A tyrosine at the end of a helix marks this site on pyrroloquinoline quinone biosynthesis protein D from Hyphomicrobiales. Beside it lie a short loop and a hydrophobic helical patch edged with charged residues.

Target sequence: METSAKPRLPRGVKLRHDDVRQRWTLLAPERIFEVDGTAAAVLQLCDGERDLGRIVAELAARYNAPPAMIEKDVVAMLGDLEAKRVLDL

The starting binder is a 113-residue nanobody: EVQLVESGGGVVQPGGSLRLSCVASRIDISRLTMAWYRQTPGNQRDWLATISRGGSPEYADSVKGRFTVSRDNAKNTVYLQMNSLRPEDTALYYCRDLLGAYWGQGTLVTVSS

This is the structural model for those sequences.
């Protein structure tokens, strides 16, 4: 994954939160996928403008954790979501 | 709601040992990197240790060689074995999914002379 990549949801895919049920879902044209809150937190930063480095820096600061550790997990998660075709890199 | 419940804290003498447990519910930790943090009053939570989903641990320099993180995915549980405890290890200890938004209530460890 390139550091300059700017992850975003594909056309027609939306992230939705149900405040009453405390659930996150990805709404795609023919499918609905439930995602956990961890994936949702990362996906909320995948706006097509933030590159990987910025996403990692924001999460590392938020959780006071080494950026290298955050990057490893973020890259793995984004790769899994891309493979499921619910994220463009 | 996702819950992370830390336990195993208590009062020990310097040089003593404690084993902390973190039981997760409504989230499957088998695919997650889990982390331990601690917090003293008036300070932010400090990262201590991480264990990858494959079981590879990492440690902050302040605890390396004294603390051991492990996981039992079948029990949805993470552990922190703390040896050679010092008064400066006195803190509220938290576990979490490294990338997650959730904090538990923590478990208090007091190391007193």

Numbering is sequential along each chain and follows no antibody scheme. All structures, and the effects of all changes, are computed rather than measured.

In the starting template, the binder's CDR3 lays Leu98 and Leu99 across target Met69, Ile70 and Val74, while its Gly100 backbone hydrogen-bonds to that tyrosine, Tyr63. The binder's framework meets the target loop at Asn64 and Pro66.

Candidate 1 changes threonine 33 to asparagine in CDR1, with aspartate 97 to histidine and leucine 98 to methionine in CDR3. This variant is predicted to bind less strongly. The original residues supply hydrogen bonds to target Asp73 and Thr38 and hydrophobic contact with Met69 and Ile70. The candidate cannot be placed reliably, and no single change can be blamed. The template stays.

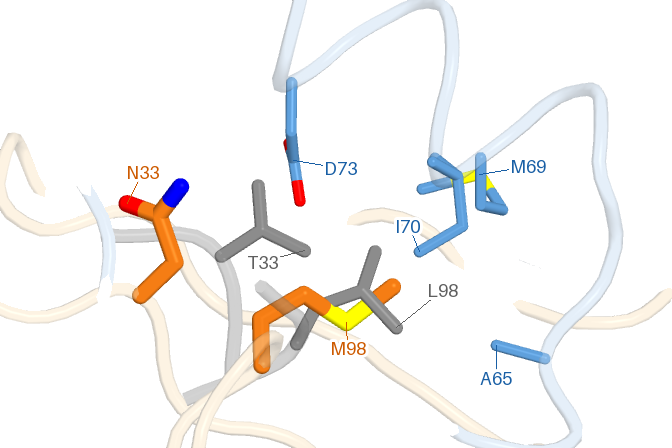
Leucine 98 to methionine and threonine 33 to asparagine near target Met69, Ile70 and Asp73, with old side chains gray, new ones orange and target residues blue. The close-ups each come from a single predicted structure, whose polar contacts are dashed; the discussion ignores those that don't recur across predictions.

Candidate 2 changes arginine 96 to lysine in CDR3. When this is applied, contact with the target is expected to strengthen. Both side chains rest against target Tyr63, but binder Leu32 now reaches target Thr38, and binder Leu99 reaches Val42. The slimmer lysine may let the neighboring loops settle closer while keeping the positive charge. This becomes the template.

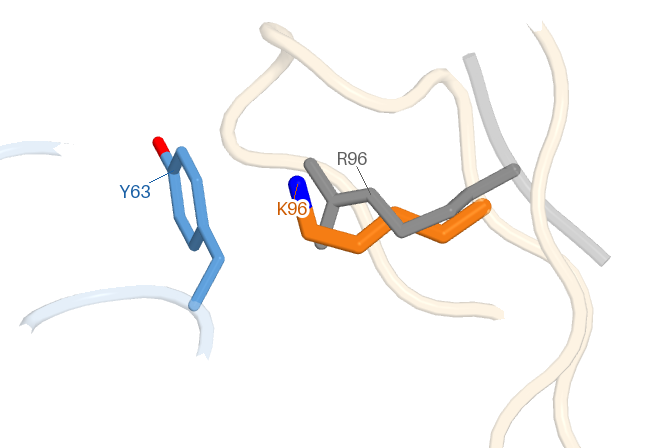
Arginine 96 to lysine beside target Tyr63.

Candidate 3 changes glutamate 58 to valine in CDR2 and glycine 100 to phenylalanine in CDR3. Afterward, the binder is predicted to hold on far more loosely than the template does. In the template, Glu58 lies against target Met69 and the Gly100 backbone bonds to Tyr63. A bulky ring may disrupt that close approach, but no dependable complex emerges, and the valine could also contribute. Neither change is kept.

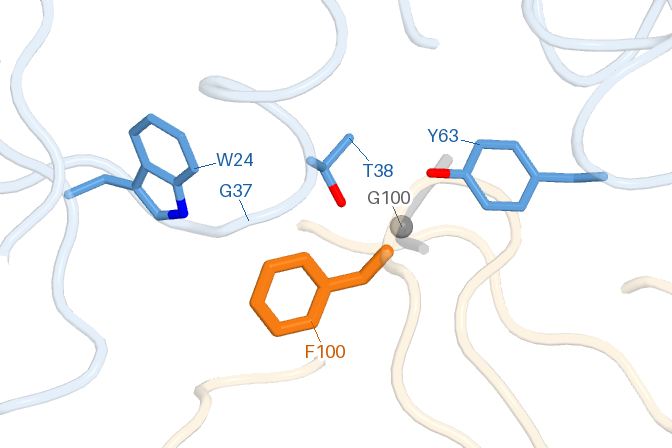
Glycine 100 to phenylalanine among target Trp24, Gly37, Thr38 and Tyr63.

Candidate 4, leucine 32 to methionine in CDR1, seems not to matter for predicted binding. Leucine sits against target Thr38, whereas methionine only grazes Thr38 and Asp36, which suggests that this contact carries little weight. The template keeps leucine.

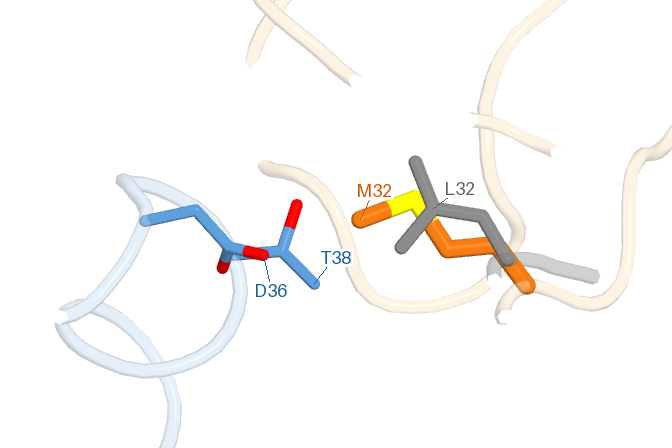
Leucine 32 to methionine near target Asp36 and Thr38.

Candidate 5, the arginine 53 to tyrosine variant in CDR2, is expected to bind less strongly. Arginine only brushes target Ala76 and tyrosine finds no lasting partner, so direct contacts explain little. A positive charge may be useful near the target helix bearing Asp73 and Asp80. Arginine stays.

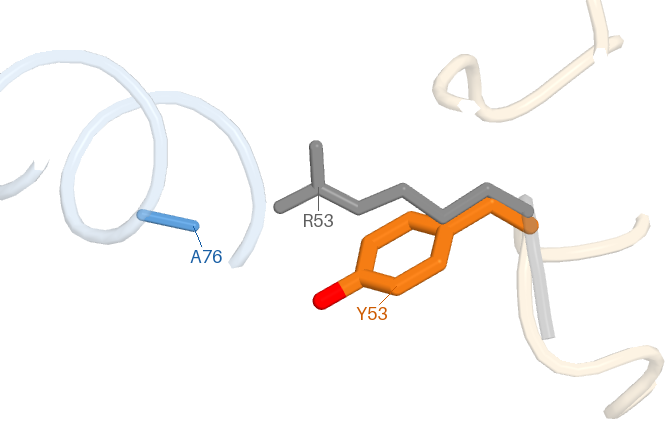
Arginine 53 to tyrosine near target Ala76.

Candidate 6 combines serine 30 to isoleucine in CDR1, lysine 96 to arginine and glycine 100 to serine. With these applied, contact with the target is predicted to weaken sharply. Binder Ser30 has no stable partner, while Lys96 and Gly100 both meet target Tyr63. The new binding arrangement is uncertain. Undoing the earlier gain at position 96 plausibly costs something, but the three effects cannot be separated. The template is unchanged.

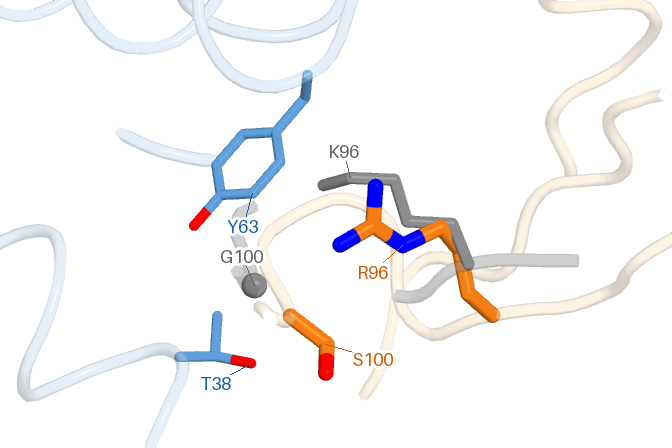
Glycine 100 to serine and lysine 96 to arginine near target Thr38 and Tyr63.

Candidate 7 pairs methionine 34 to threonine in CDR1 with lysine 96 to arginine. After these changes, the binder is expected to grip more loosely than the template. Neither residue at position 34 steadily touches the target, and Arg96 still lies against target Tyr63. Binder Arg53 gains a salt bridge to target Asp73, but binder Leu32 leaves Thr38. This fits a preference for lysine at 96, though threonine could also disturb the binder's own packing. Both changes are dropped.

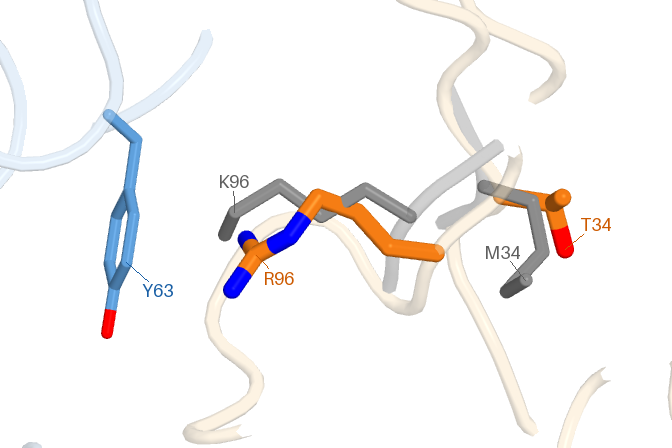
Lysine 96 to arginine and methionine 34 to threonine, with target Tyr63.

Candidate 8, lysine 96 to leucine with glycine 100 to threonine, seems to hurt predicted binding badly. Both template residues engage target Tyr63, and their replacements yield no trustworthy placement. Branched side chains may fit poorly around that ring, although either change could dominate. The template stands.

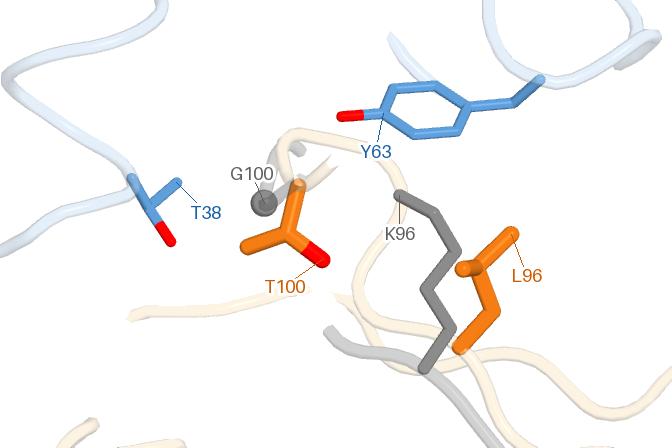
Glycine 100 to threonine and lysine 96 to leucine near target Thr38 and Tyr63.

Candidate 9 carries threonine 33 to isoleucine and glycine 100 to serine, and is predicted to bind far less strongly. Isoleucine lacks the hydroxyl with which threonine can bond to target Asp73, and serine may shift the backbone that meets Tyr63 in this template. Both explanations are tentative, since the modelled complex is unreliable. Neither change is adopted.

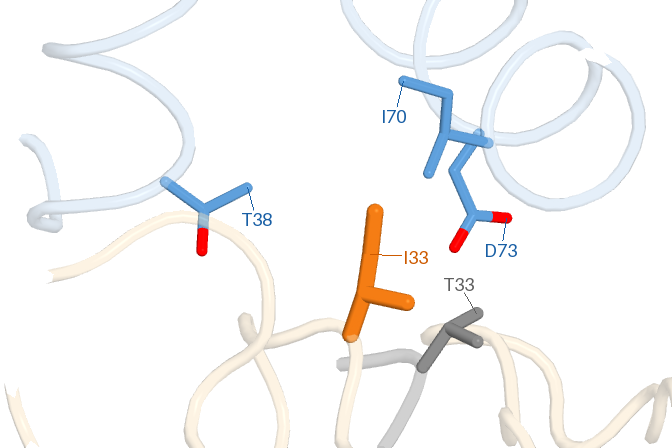
Threonine 33 to isoleucine near target Thr38, Ile70 and Asp73.

Candidate 10 changes leucine 99 to methionine in CDR3. With this applied, contact with the target is expected to weaken greatly. Leucine nestles among target Val42, Ile70, Asp73 and Val74, at the center of the site, while the methionine variant has no well-defined position. With the loop as it stands, the longer, more flexible side chain apparently cannot reproduce that fit. Leucine stays.

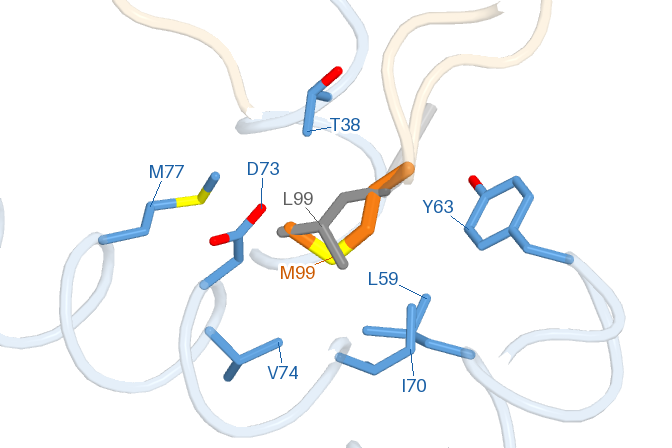
Leucine 99 to methionine among target Thr38, Tyr63, Ile70, Asp73 and Val74.

Candidate 11 changes isoleucine 27 to aspartate in CDR1 and glutamate 58 to arginine. The binder is then predicted to hold the target more loosely than the template does. Arg58 keeps the contact with target Met69 but brings a positive charge close to Lys72. Binder position 27 loses its faint touch on target Thr38, and Leu32 also parts from that residue. Charge repulsion or a loosened CDR1 could each explain the result. The template is retained.

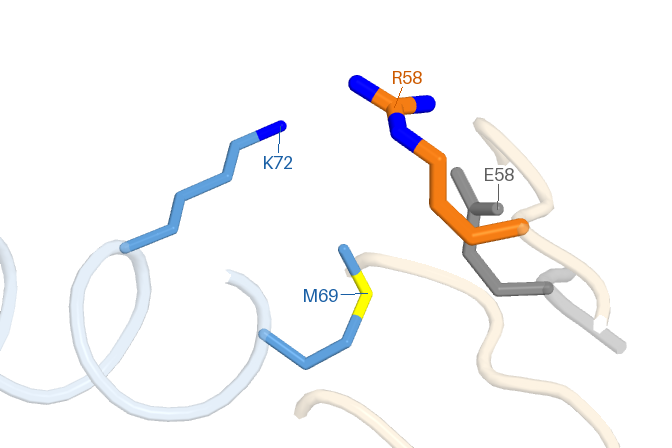
Glutamate 58 to arginine beside target Met69 and Lys72.

Candidate 12, tyrosine 102 to arginine in CDR3, appears to make little difference to modelled binding. Tyrosine only skims target Gly37, and arginine makes no consistent contact. Binder Leu32 loses target Thr38 without evident cost, suggesting that both contacts are peripheral. Tyrosine remains.

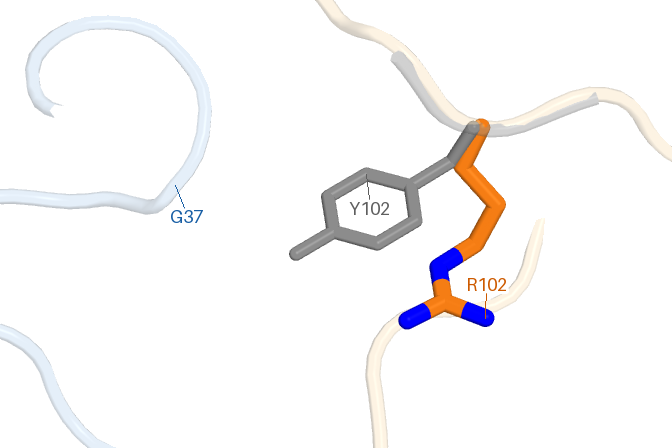
Tyrosine 102 to arginine near target Gly37.

Candidate 13, with threonine 33 to asparagine and lysine 96 to tyrosine, is expected to bind much less strongly. The template's Thr33 bonds to target Asp73 and its Lys96 leans on Tyr63, but the new contacts cannot be read with confidence. Asparagine holds its polar group farther out than threonine, and tyrosine is bulkier than lysine, so either might spoil the fit. Both are discarded.

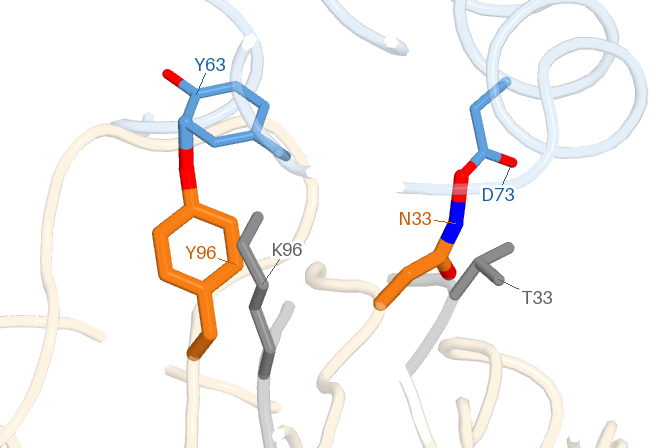
Threonine 33 to asparagine and lysine 96 to tyrosine near target Tyr63 and Asp73.

Candidate 14 changes leucine 99 to tryptophan, glycine 100 to isoleucine and tyrosine 102 to methionine. Once these are applied, contact with the target is predicted to weaken severely. In the template, Leu99 occupies the hydrophobic patch, Gly100 approaches target Tyr63 and Tyr102 hardly reaches Gly37. No credible complex results, perhaps because added bulk at adjacent positions crowds the site. The template stays.

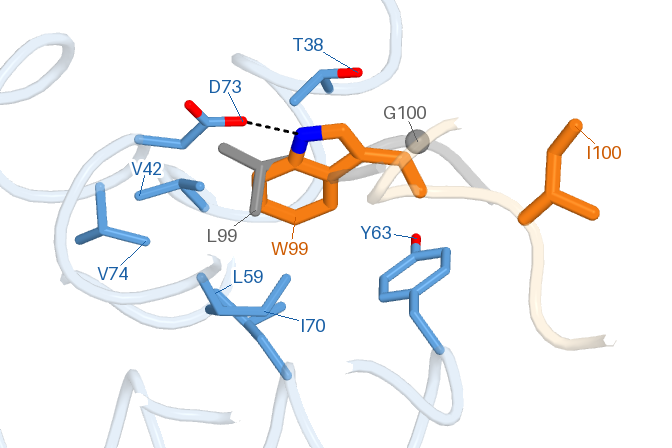
Leucine 99 to tryptophan and glycine 100 to isoleucine among target Thr38, Val42, Tyr63, Ile70 and Val74.

Candidate 15 changes aspartate 97 to arginine, leucine 99 to methionine and alanine 101 to serine, all in CDR3. Afterward, the binder is predicted to hold on far more tightly than the template does. Arg97 preserves the hydrogen bond to target Thr38 and adds a salt bridge to Asp36, placing a complementary charge where there was a like one. Met99 still meets target Ile70, Asp73 and Val74, trades Val42 for Thr38 and Tyr63, and bonds to Thr38 through its backbone. Ser101, like alanine, only grazes Tyr63.

Elsewhere, binder Tyr37 gains a hydrogen bond to the target's Asn64 backbone. The Lys96 contact and Gly100 hydrogen bond with target Tyr63 are lost, as is the Leu32 contact with Thr38. Since methionine alone fares very poorly in candidate 10, its fit seems to depend on its neighbors. The new salt bridge may reseat the loop, but no variant isolates it. All three changes enter the template.

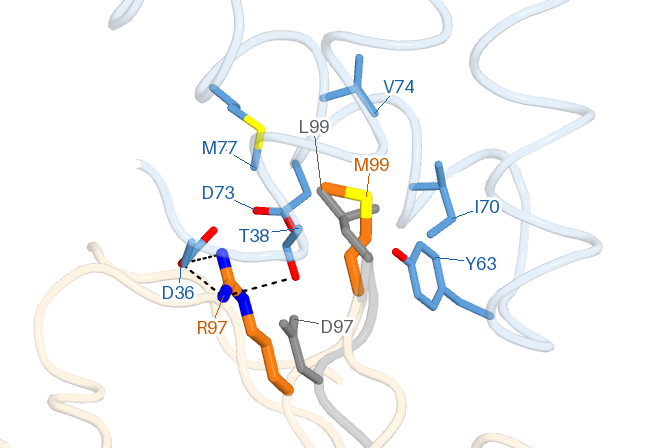
Leucine 99 to methionine and aspartate 97 to arginine among target Asp36, Thr38, Tyr63, Ile70, Asp73 and Val74.

Candidate 16, glutamate 58 to asparagine with glycine 100 to serine, seems to help predicted binding. Asn58 stays against target Met69 but gives up the salt bridge that glutamate makes with Lys72 in this template. Gly100 lightly touches target Thr38 and Tyr63, and serine brushes only Tyr63. These contacts do not explain the gain. Serine, present in two much poorer candidates, may be acceptable now that position 100 no longer bonds to Tyr63. Both changes are kept.

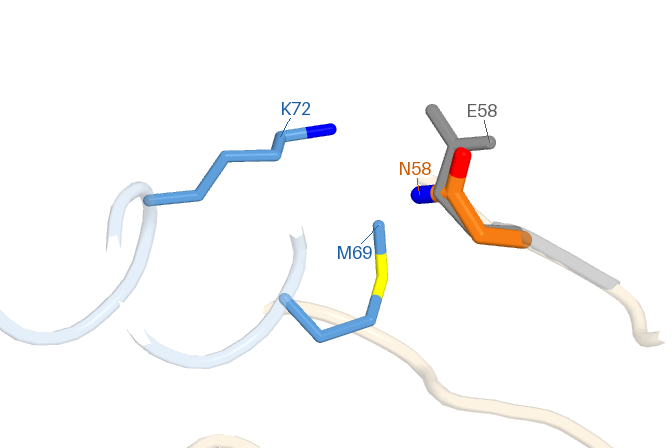
Glutamate 58 to asparagine beside target Met69 and Lys72.

Candidate 16 is the best design overall and is predicted to bind far better than the start, with a confidently modelled interface. It differs from the starting binder at Asn58, Lys96, Arg97, Met99, Ser100 and Ser101.

Final sequence: EVQLVESGGGVVQPGGSLRLSCVASRIDISRLTMAWYRQTPGNQRDWLATISRGGSPNYADSVKGRFTVSRDNAKNTVYLQMNSLRPEDTALYYCKRLMSSYWGQGTLVTVSS

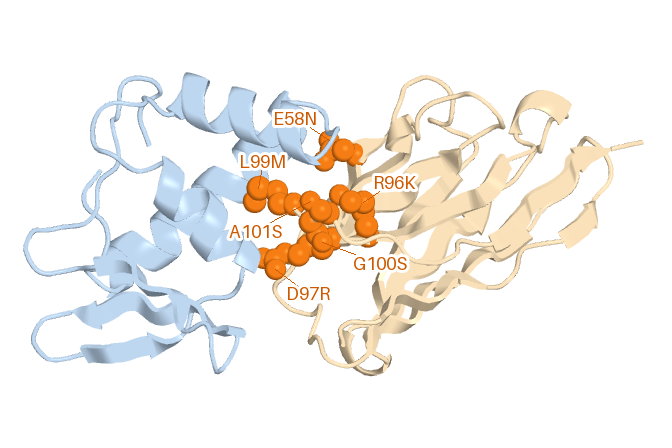
The whole final complex, with the target pale blue, the binder pale orange and side chains that differ from the start as orange spheres.

The predictions favor a binder whose CDR3 covers the target's hydrophobic patch, with Leu98 against Ala65, Met69 and Ile70, and Met99 among Val42, Tyr63, Ile70 and Val74. Methionine is favored only in company with Arg97 and Ser101; without them, leucine does much better. Around this center, the favored design answers the target's acids with positive charges or a small hydroxyl: binder Arg97 pairs with Asp36, Arg53 with Asp80 and Thr33 with Asp73. Binder Tyr37 and the Arg45 backbone bond to target Asn64, while binder Trp47, Thr50 and the neutral Asn58 surround target Met69. Lysine is preferred to arginine at binder position 96, at least in the earlier loop.

The predictions disfavor tyrosine in place of binder Arg53. Less certainly, because the changes come in groups, they also argue against replacing Thr33, putting a positive charge at position 58 beside target Lys72, introducing tryptophan at 99, or placing bulky or branched side chains at 96 and 100. Neighboring CDR3 residues are best judged together, since a change that lowers predicted binding alone can belong to a much better loop.